# Mutating a nanobody against a Halobacillus DUF664 protein

The target was a DUF664 domain-containing protein from Halobacillus, possibly a single domain of it.

Target sequence: MALIFYEVESEKAFTSKIGELVWMMNHVRSVTVEEVRYLTVEALDQREDGGNSIGALLLHTAAIEYVHQVISFEHRDLNEKEAEQWGAALTLGEDAAEAIHSRPASFYIKQLEDVRSGTLERLKEKGDEWLFEQRTWPNGLVHNPYYLWFHVMEDEINHRGQIRALVRKSKSMN

Starting nanobody, numbered sequentially like the target: QVQLVETGGGLVQPGGSLRLSCTASGFTFVVYPATWYRQAPGKQRELVAVISPSGGTTNYTDSVRGRFTISRDNTKNMVYLQMNSLKPEDTAVYYCNVGSASSWGQGTQVTVSS

The two are predicted to dock like this:
């Protein structure tokens, strides 16, 4: 396990701004993994009425990152096979509850790691100027890859708060 | 196959309320911002409201600010427009659009008349 430093710096395999983004994404991920690493299958499956389980939120995190690879690097939406694989995790709710359960922490962590590996391989091919490439969604709204990858991190941080709340409840019930 | 289906329009009196719904399918809804547009007879289609992918940020054209509220439910692939304090100048066909959609739905007619 690499030492964690609280000074943001550019990861060496990347250009300056991309490397800083990677540092922040990796830091956020390390905190997420530590929250869930030792949870039982029962704890990962627990959900409040109408809510999402920790397992569903972890797979959602992987799915959100995966779809942003497709959108940002390949300029397309998911194809039918990808939508079948990731759809329940992306939408969350009842579809996720029916499809995502009965898996150990190692399953979810592996999913997160595999998707992250693909992200990092693609980011190594880009320079900082790529982050600022202006893009327009079909509805006319303007964005860039920098927003997309910030949003991936934003989404993980948000769901990590939900995960912590569920972990606290699991511990108080034991 | 991308589809956008607007519902909830109708005839209401000035000061009334309507709630529009948009069902979106055929793309990864959760990662795109969503918008409502409207088109009055003889006028160009205009932006009404925008909501971020997560729903955390909204913006409105000045003429509807404080009266209309855009929202979304990512578990149902739906976008909503709550319209309060309706005025005759709100009369239009209302369209939703979501970032990946390259075409428009049929829209839903809103008519504000006494």
């Amino acid at each position: 396990m690499a030492l964690i430093f609280y000074e943001v710096e550019s990861e060496k395999a990347f250009t300056s701004k991309i490397g800083e983004l990677v540092w922040m994404m990796n830091h956020v991920r390390s905190v997420t993994v530590e929250e869930v690493r030792y949870l039982t299958v029962e704890a990962l499956d627990q959900r409040e009425d109408g809510g999402n389980s920790i397992g569903a939120l972890l797979l959602h995190t992987a799915a959100i990152e995966y779809v942003h690879q497709v959108i940002s690097f390949e300029h397309r939406d998911l194809n039918e096979k990808e939508a079948e694989q990731w759809g329940a995790a992306l939408t969350l709710g009842e579809d996720a509850a029916e499809a995502i359960h009965s898996r150990p922490a190692s399953f979810y962590i592996k999913q997160l790691e595999d998707v992250r590996s693909g992200t990092l391989e693609r980011l190594k091919e880009k320079g900082d100027e790529w982050l600022f490439e202006q893009r327009t969604w079909p509805n006319g709204l303007v964005h860039n890859p920098y927003y997309l990858w910030f949003h991936v991190m934003e989404d993980e941080i948000n769901h990590r708060g939900q995960i912590r709340a569920l972990v606290r409840k699991s511990k108080s019930m034991n | 196959q991308v589809q956008l289906v607007e519902t909830g329009g109708g005839l209401v009196q000035p000061g009334g309320s309507l709630r529009l719904s948009c069902t979106a399918s055929g793309f990864t809804f959760v990662v795109y911002p969503a918008t409502w547009y409207r088109q009055a007879p003889g006028k160009q289609r205009e932006l009404v409201a925008v909501i971020s992918p997560s729903g955390g940020t909204t913006n409105y054209t000045d003429s509807v600010r404080g009266r209309f509220t855009i929202s979304r439910d990512n578990t149902k692939n739906m976008v909503y427009l709550q319209m309060n304090s309706l005025k005759p100048e709100d009369t239009a066909v209302y369209y939703c659009n979501v970032g990946s959609a390259s075409s428009w739905g049929q829209g839903t007619q809103v008519t504000v008349s006494s």

All structures and changes in binding described here came from computation, not from experiment.

## The binder loops around target L141 and L90

The CDR3 mutation G99Y was predicted to be neutral, so the starting design remained the baseline. Glycine had only grazed target W137, P138 and N139. Tyrosine rested against P138 and the binder's P33 gained a backbone hydrogen bond to target N139, without evident benefit.

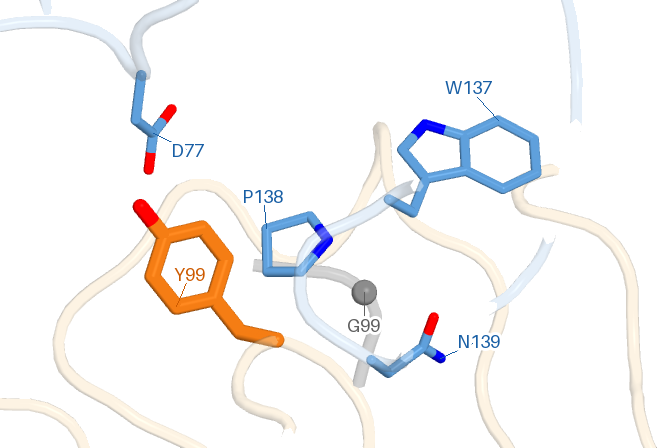
G99Y near target W137, P138 and N139, with the old side chain gray, the new one orange and target residues blue. These views use one predicted model apiece and draw its polar contacts as dashes; the description keeps to bonds found in a majority of the models.

Pairing G99Y with P33T in CDR1 was strongly disfavored by the calculation. Proline had sat against target W137 and L141, and the mutant could not be placed reliably. Since G99Y alone was tolerated, the likely cause was losing proline's rigid, nonpolar ring.

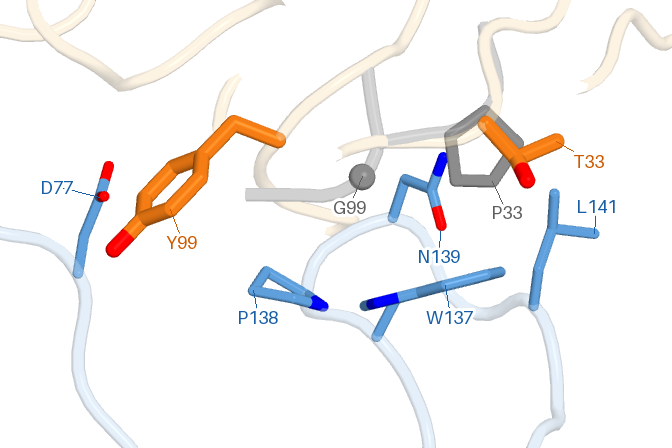
P33T and G99Y with target D77, W137, P138, N139 and L141.

With V50P in CDR2, computed binding stayed about level, and the baseline was kept. Valine had touched target L141 while proline made no consistent contact, suggesting that this interaction mattered little.

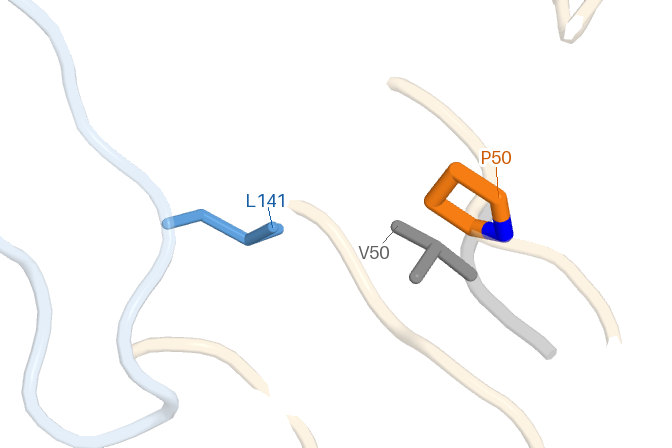
V50P beside target L141.

Predicted affinity decreased when V30D in CDR1 was combined with S102D in CDR3. Position 30 traded nonpolar contact with target L90 for hydrogen bonds to H60 and, through its backbone, H151, but brought a negative charge near target D155. The binder's T28 lost its hold on target V67 and D77, and D102 found no stable partner. Charge repulsion may have contributed, though neither mutation was isolated.

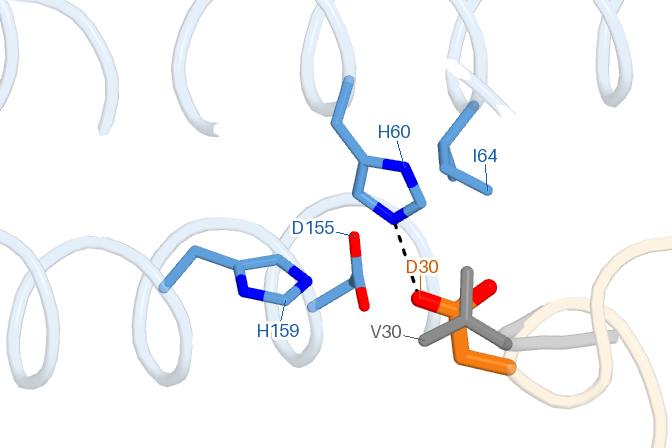
V30D with target H60, I64, D155 and H159, the old binder overlaid on the new pose.

## CDR3 beside target P138 and N139

S100G was predicted to stabilize the complex and became the baseline. Glycine itself only brushed target P138, but neighboring G99 formed a backbone-to-backbone hydrogen bond with target N139, and P53 in CDR2 met target H151. Framework residue Y37 lost its bond to the N139 backbone. Glycine's flexibility may have let the loop settle differently.

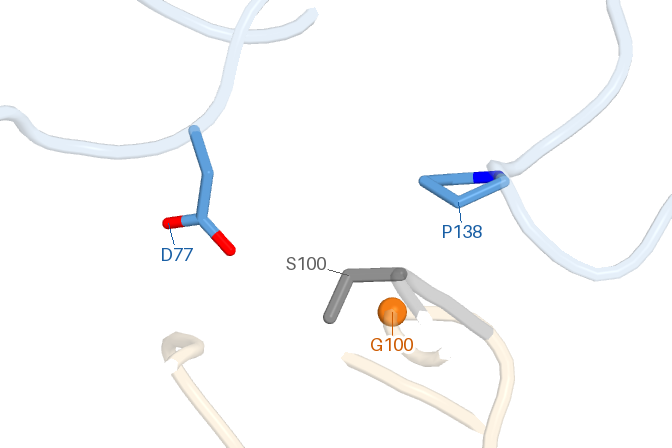
S100G near target D77 and P138.

Computed binding went down with N97Y and G100L. Y97 lay against target P138 and N139 but gave up asparagine's hydrogen bond to N139, while L100 reached target D77 and P138. The binder's Y37 regained its bond and G99 lost its own, so the added bulk may have displaced the loop.

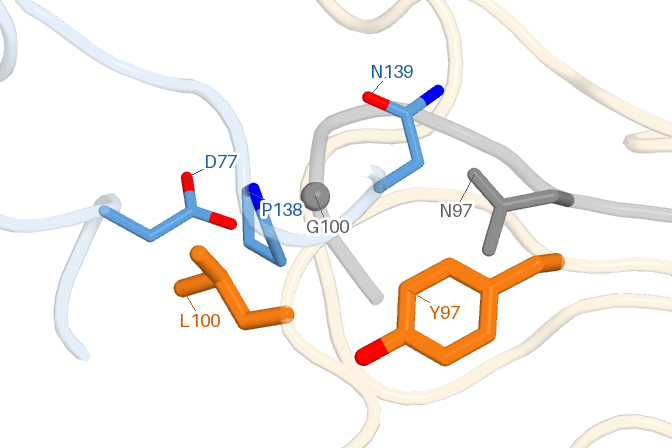
N97Y and G100L with target D77, P138 and N139.

G99K was predicted to be highly deleterious. Glycine's backbone had bonded to target N139, whereas the lysine mutant yielded no dependable binding mode. Tyrosine had been tolerated here before S100G, so the rearranged loop may have grown more reliant on glycine, or lysine's charge may have been unwelcome.

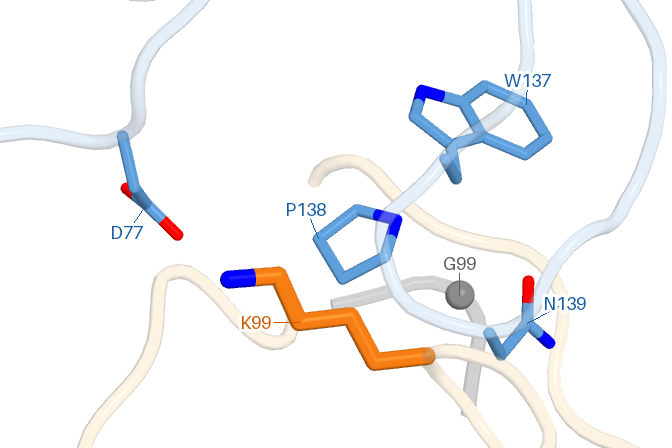
G99K overlaid on the earlier design's pose, with target D77, W137, P138 and N139.

S102N left predicted affinity essentially unchanged and was not adopted. Asparagine made lighter contact with target P138 than serine had, and the binder's P53 and N97 lost their packing against target H151 and N139, respectively, at no apparent cost.

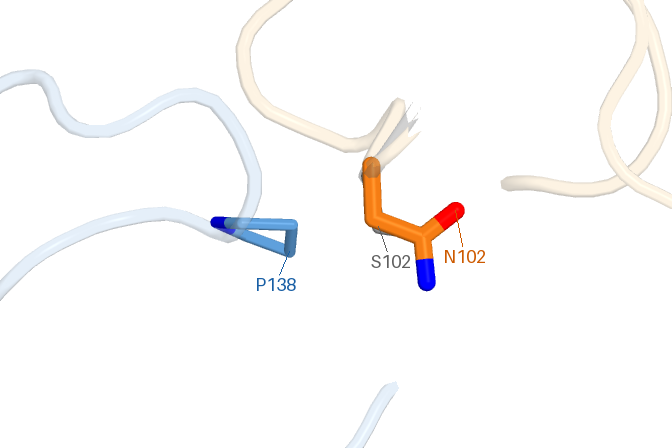
S102N beside target P138.

## CDR1 and CDR3 around target D77 and the helices

Together, T28I in CDR1 and A101P in CDR3 were predicted to destabilize the complex greatly. Threonine had touched target V67 and hydrogen-bonded to D77; isoleucine, lacking a hydroxyl, lay against L78 and L90 instead. Proline, which has no backbone NH, lost alanine's backbone bond to target N139, and the G99 bond went too. Either mutation could have been responsible.

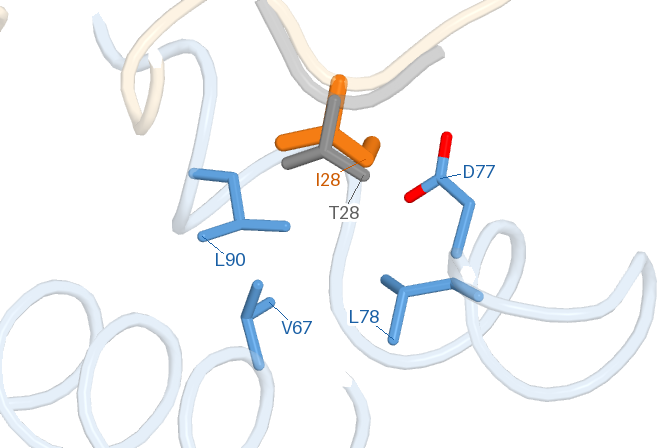
T28I with target V67, D77, L78 and L90.

For A101R alone, computed binding fell sharply. Arginine formed a salt bridge with target D77, but the backbone bonds from binder positions 99 and 101 to target N139 disappeared. The binder's T28 also lost its V67 contact and its backbone bond to D77. The new charge pair apparently could not repay those losses.

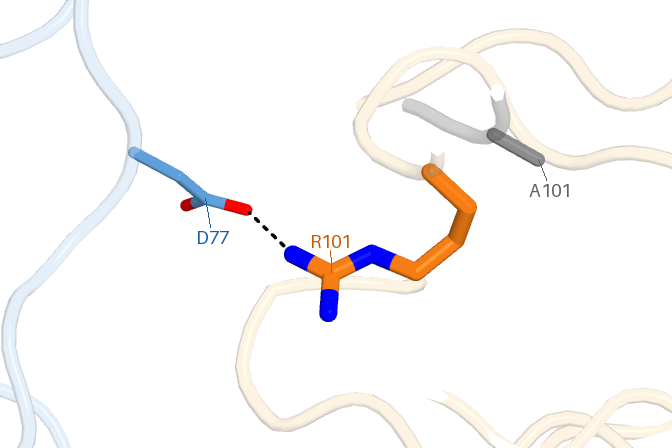
A101R beside target D77.

The calculation heavily disfavored V31M in CDR1 combined with G99I. Methionine kept valine's contacts with target V67 and H68 and added I71. Isoleucine lost glycine's backbone bond to target N139, although binder P33 and V98 gained bonds to that residue. The contacts did not clearly explain so large a drop.

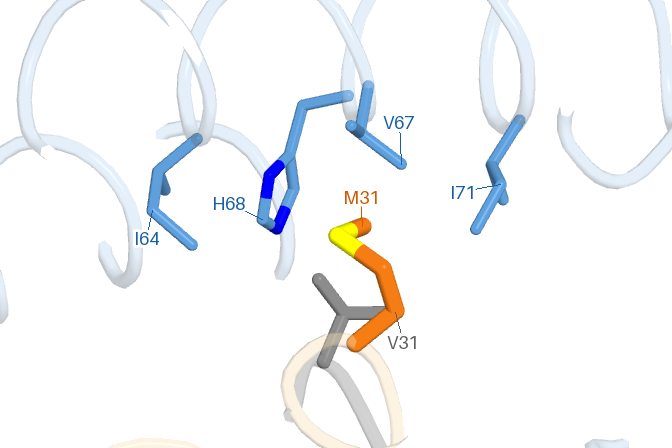
V31M with target I64, V67, H68 and I71.

Predicted affinity decreased steeply with the CDR1 pair F27R and T28G, and no trustworthy pose emerged. Phenylalanine had hardly reached target D77, whereas threonine had bonded to it and touched V67. Removing threonine was a plausible cause, but the arginine could not be excluded.

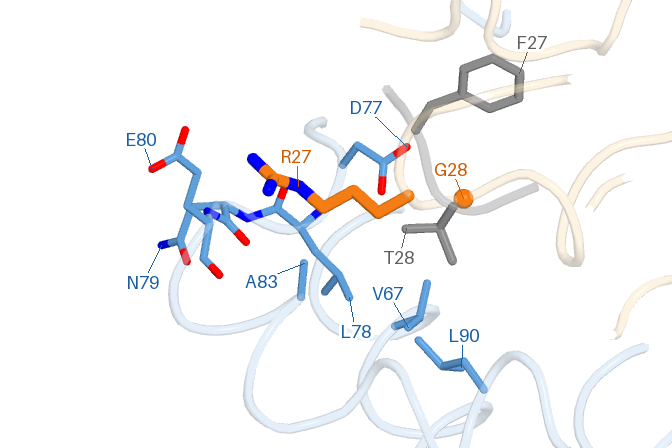
F27R and T28G overlaid on the earlier design's pose, with target residues including V67, D77 and L78.

V30S was predicted to destabilize the complex severely. Serine gained a backbone hydrogen bond to target H151 but, like aspartate earlier, lost valine's contact with target L90. This single mutation suggested that nonpolar packing here was worth more than the new bond.

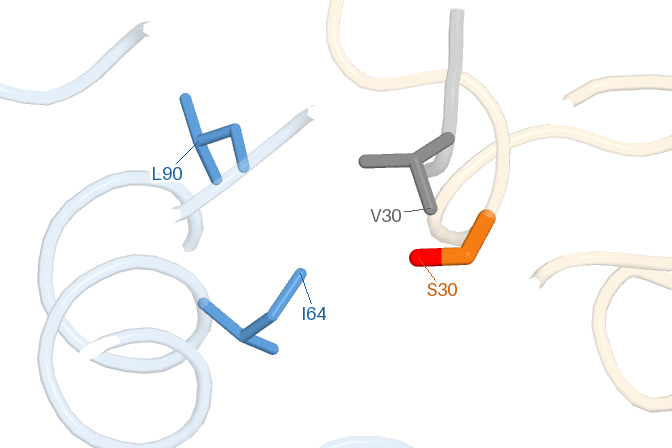
V30S near target I64 and L90.

## CDR1 and CDR2 along the target helices

F27K with N97I was predicted to be beneficial, and this mutant became the baseline. Lysine reached target A83 and G87, where its long aliphatic stem could suit a helix face with little side-chain bulk. Isoleucine stayed against target N139 without asparagine's hydrogen bond. The binder's T28 nestled against target D77 and L78, and P33 gained a backbone bond to N139, while T28 and G99 lost their backbone bonds. Credit could not be divided between the mutations.

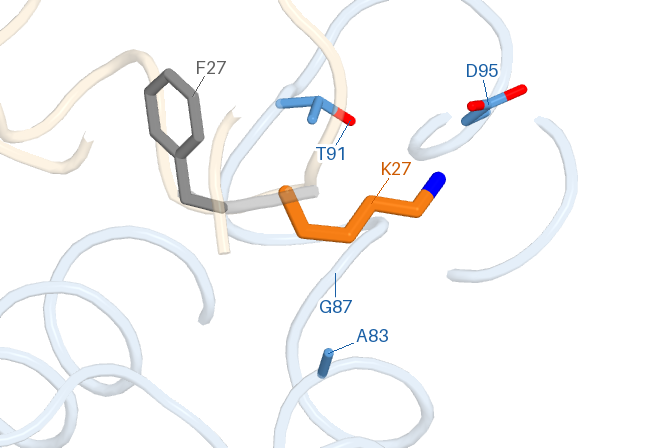
F27K with target A83, G87, T91 and D95, the old binder overlaid on the new pose.

Combining P53D with I97S sent computed binding far down. Aspartate kept proline's contact with target H151 and added a hydrogen bond to it. Serine still touched target N139, but the binder's T35 lost its bond to that residue. Shrinking position 97 may have loosened this region, though the aspartate could also have been costly.

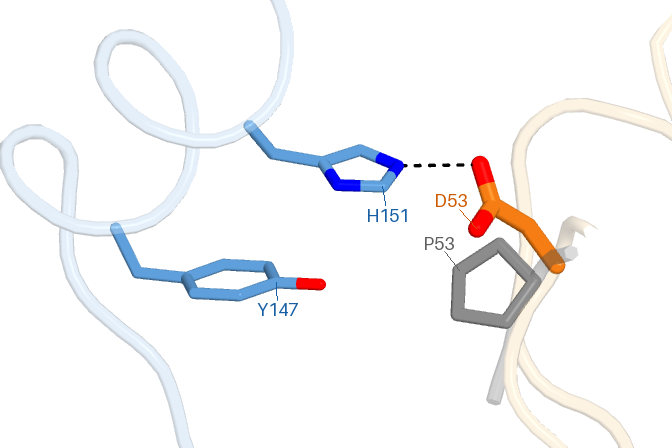
P53D near target Y147 and H151.

Predicted affinity increased with P53E and the CDR3 mutation V98T, making this mutant the baseline. Glutamate, a carbon longer than aspartate, lay against target Y147 and H151 and hydrogen-bonded to Y147. T98, like valine before it, only skimmed the target. The contacts pointed toward glutamate, but it was never tried alone.

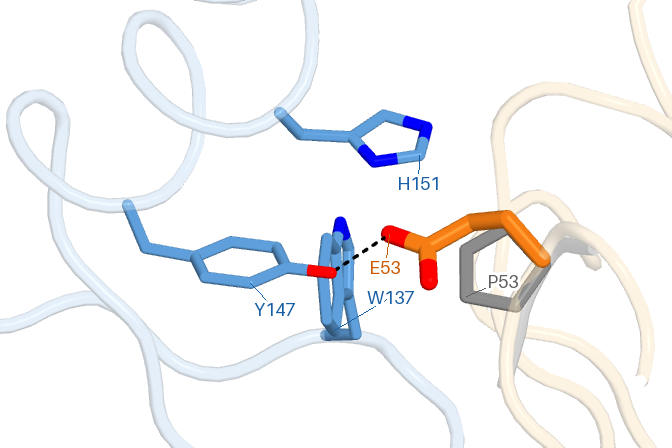
P53E with target W137, Y147 and H151.

V30Y with G99Q was predicted to be markedly deleterious. Tyrosine left target L90 for V67, H68, I71 and W137, hydrogen-bonding to the last, while glutamine made no lasting contact. The pose shifted: binder F29 met target L78 and A83, but K27 left A83 and G87, and T28 left V67. The large ring may have forced this move, although position 99 had also proved sensitive.

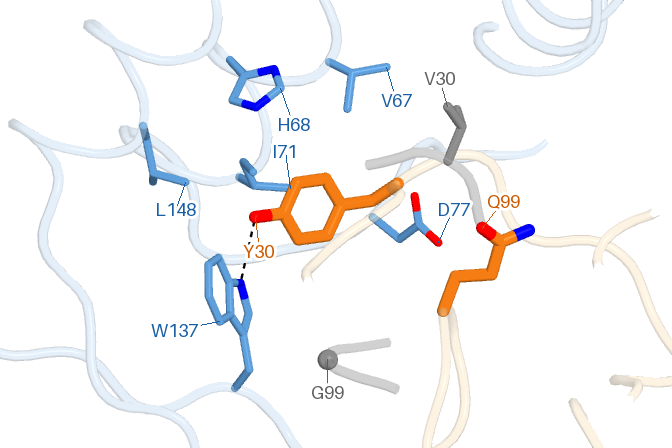
V30Y and G99Q with target residues including V67, H68, I71 and W137, the old binder overlaid on the new pose.

## The interface as a whole

The best design carried F27K, P53E, N97I, V98T and S100G. Its predicted binding far exceeded that of the starting nanobody, and its interface was modelled with confidence.

Final sequence: QVQLVETGGGLVQPGGSLRLSCTASGKTFVVYPATWYRQAPGKQRELVAVISESGGTTNYTDSVRGRFTISRDNTKNMVYLQMNSLKPEDTAVYYCITGGASSWGQGTQVTVSS

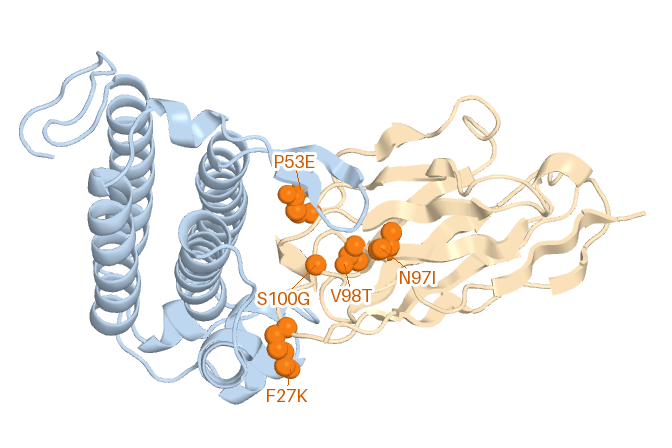
The whole final complex, with the target pale blue, the binder pale orange and side chains that differ from the start as orange spheres.

The predictions favored an interface carried mainly by CDR1. Binder T28 and Y32 offered hydroxyl-bearing side chains and hydrogen-bonded to target D77. Compact nonpolar residues covered the surrounding surface: V30 against target L90, V31 against V67 and H68, and P33 against W137 and L141. Target N139 drew hydrogen bonds from binder P33, T35 and Y37, with nonpolar I97 alongside. Long side chains appeared to suit the flanks, with K27 over target A83 and G87 and E53 against Y147 and H151, though each arrived with another mutation.

The calculations favored keeping binder positions 99 to 101 small, and argued against polar or bulky residues at 30, replacing T28 or P33, and long positive side chains at 99 or 101. A new hydrogen bond or salt bridge was a poor bargain in these models when it displaced established contacts.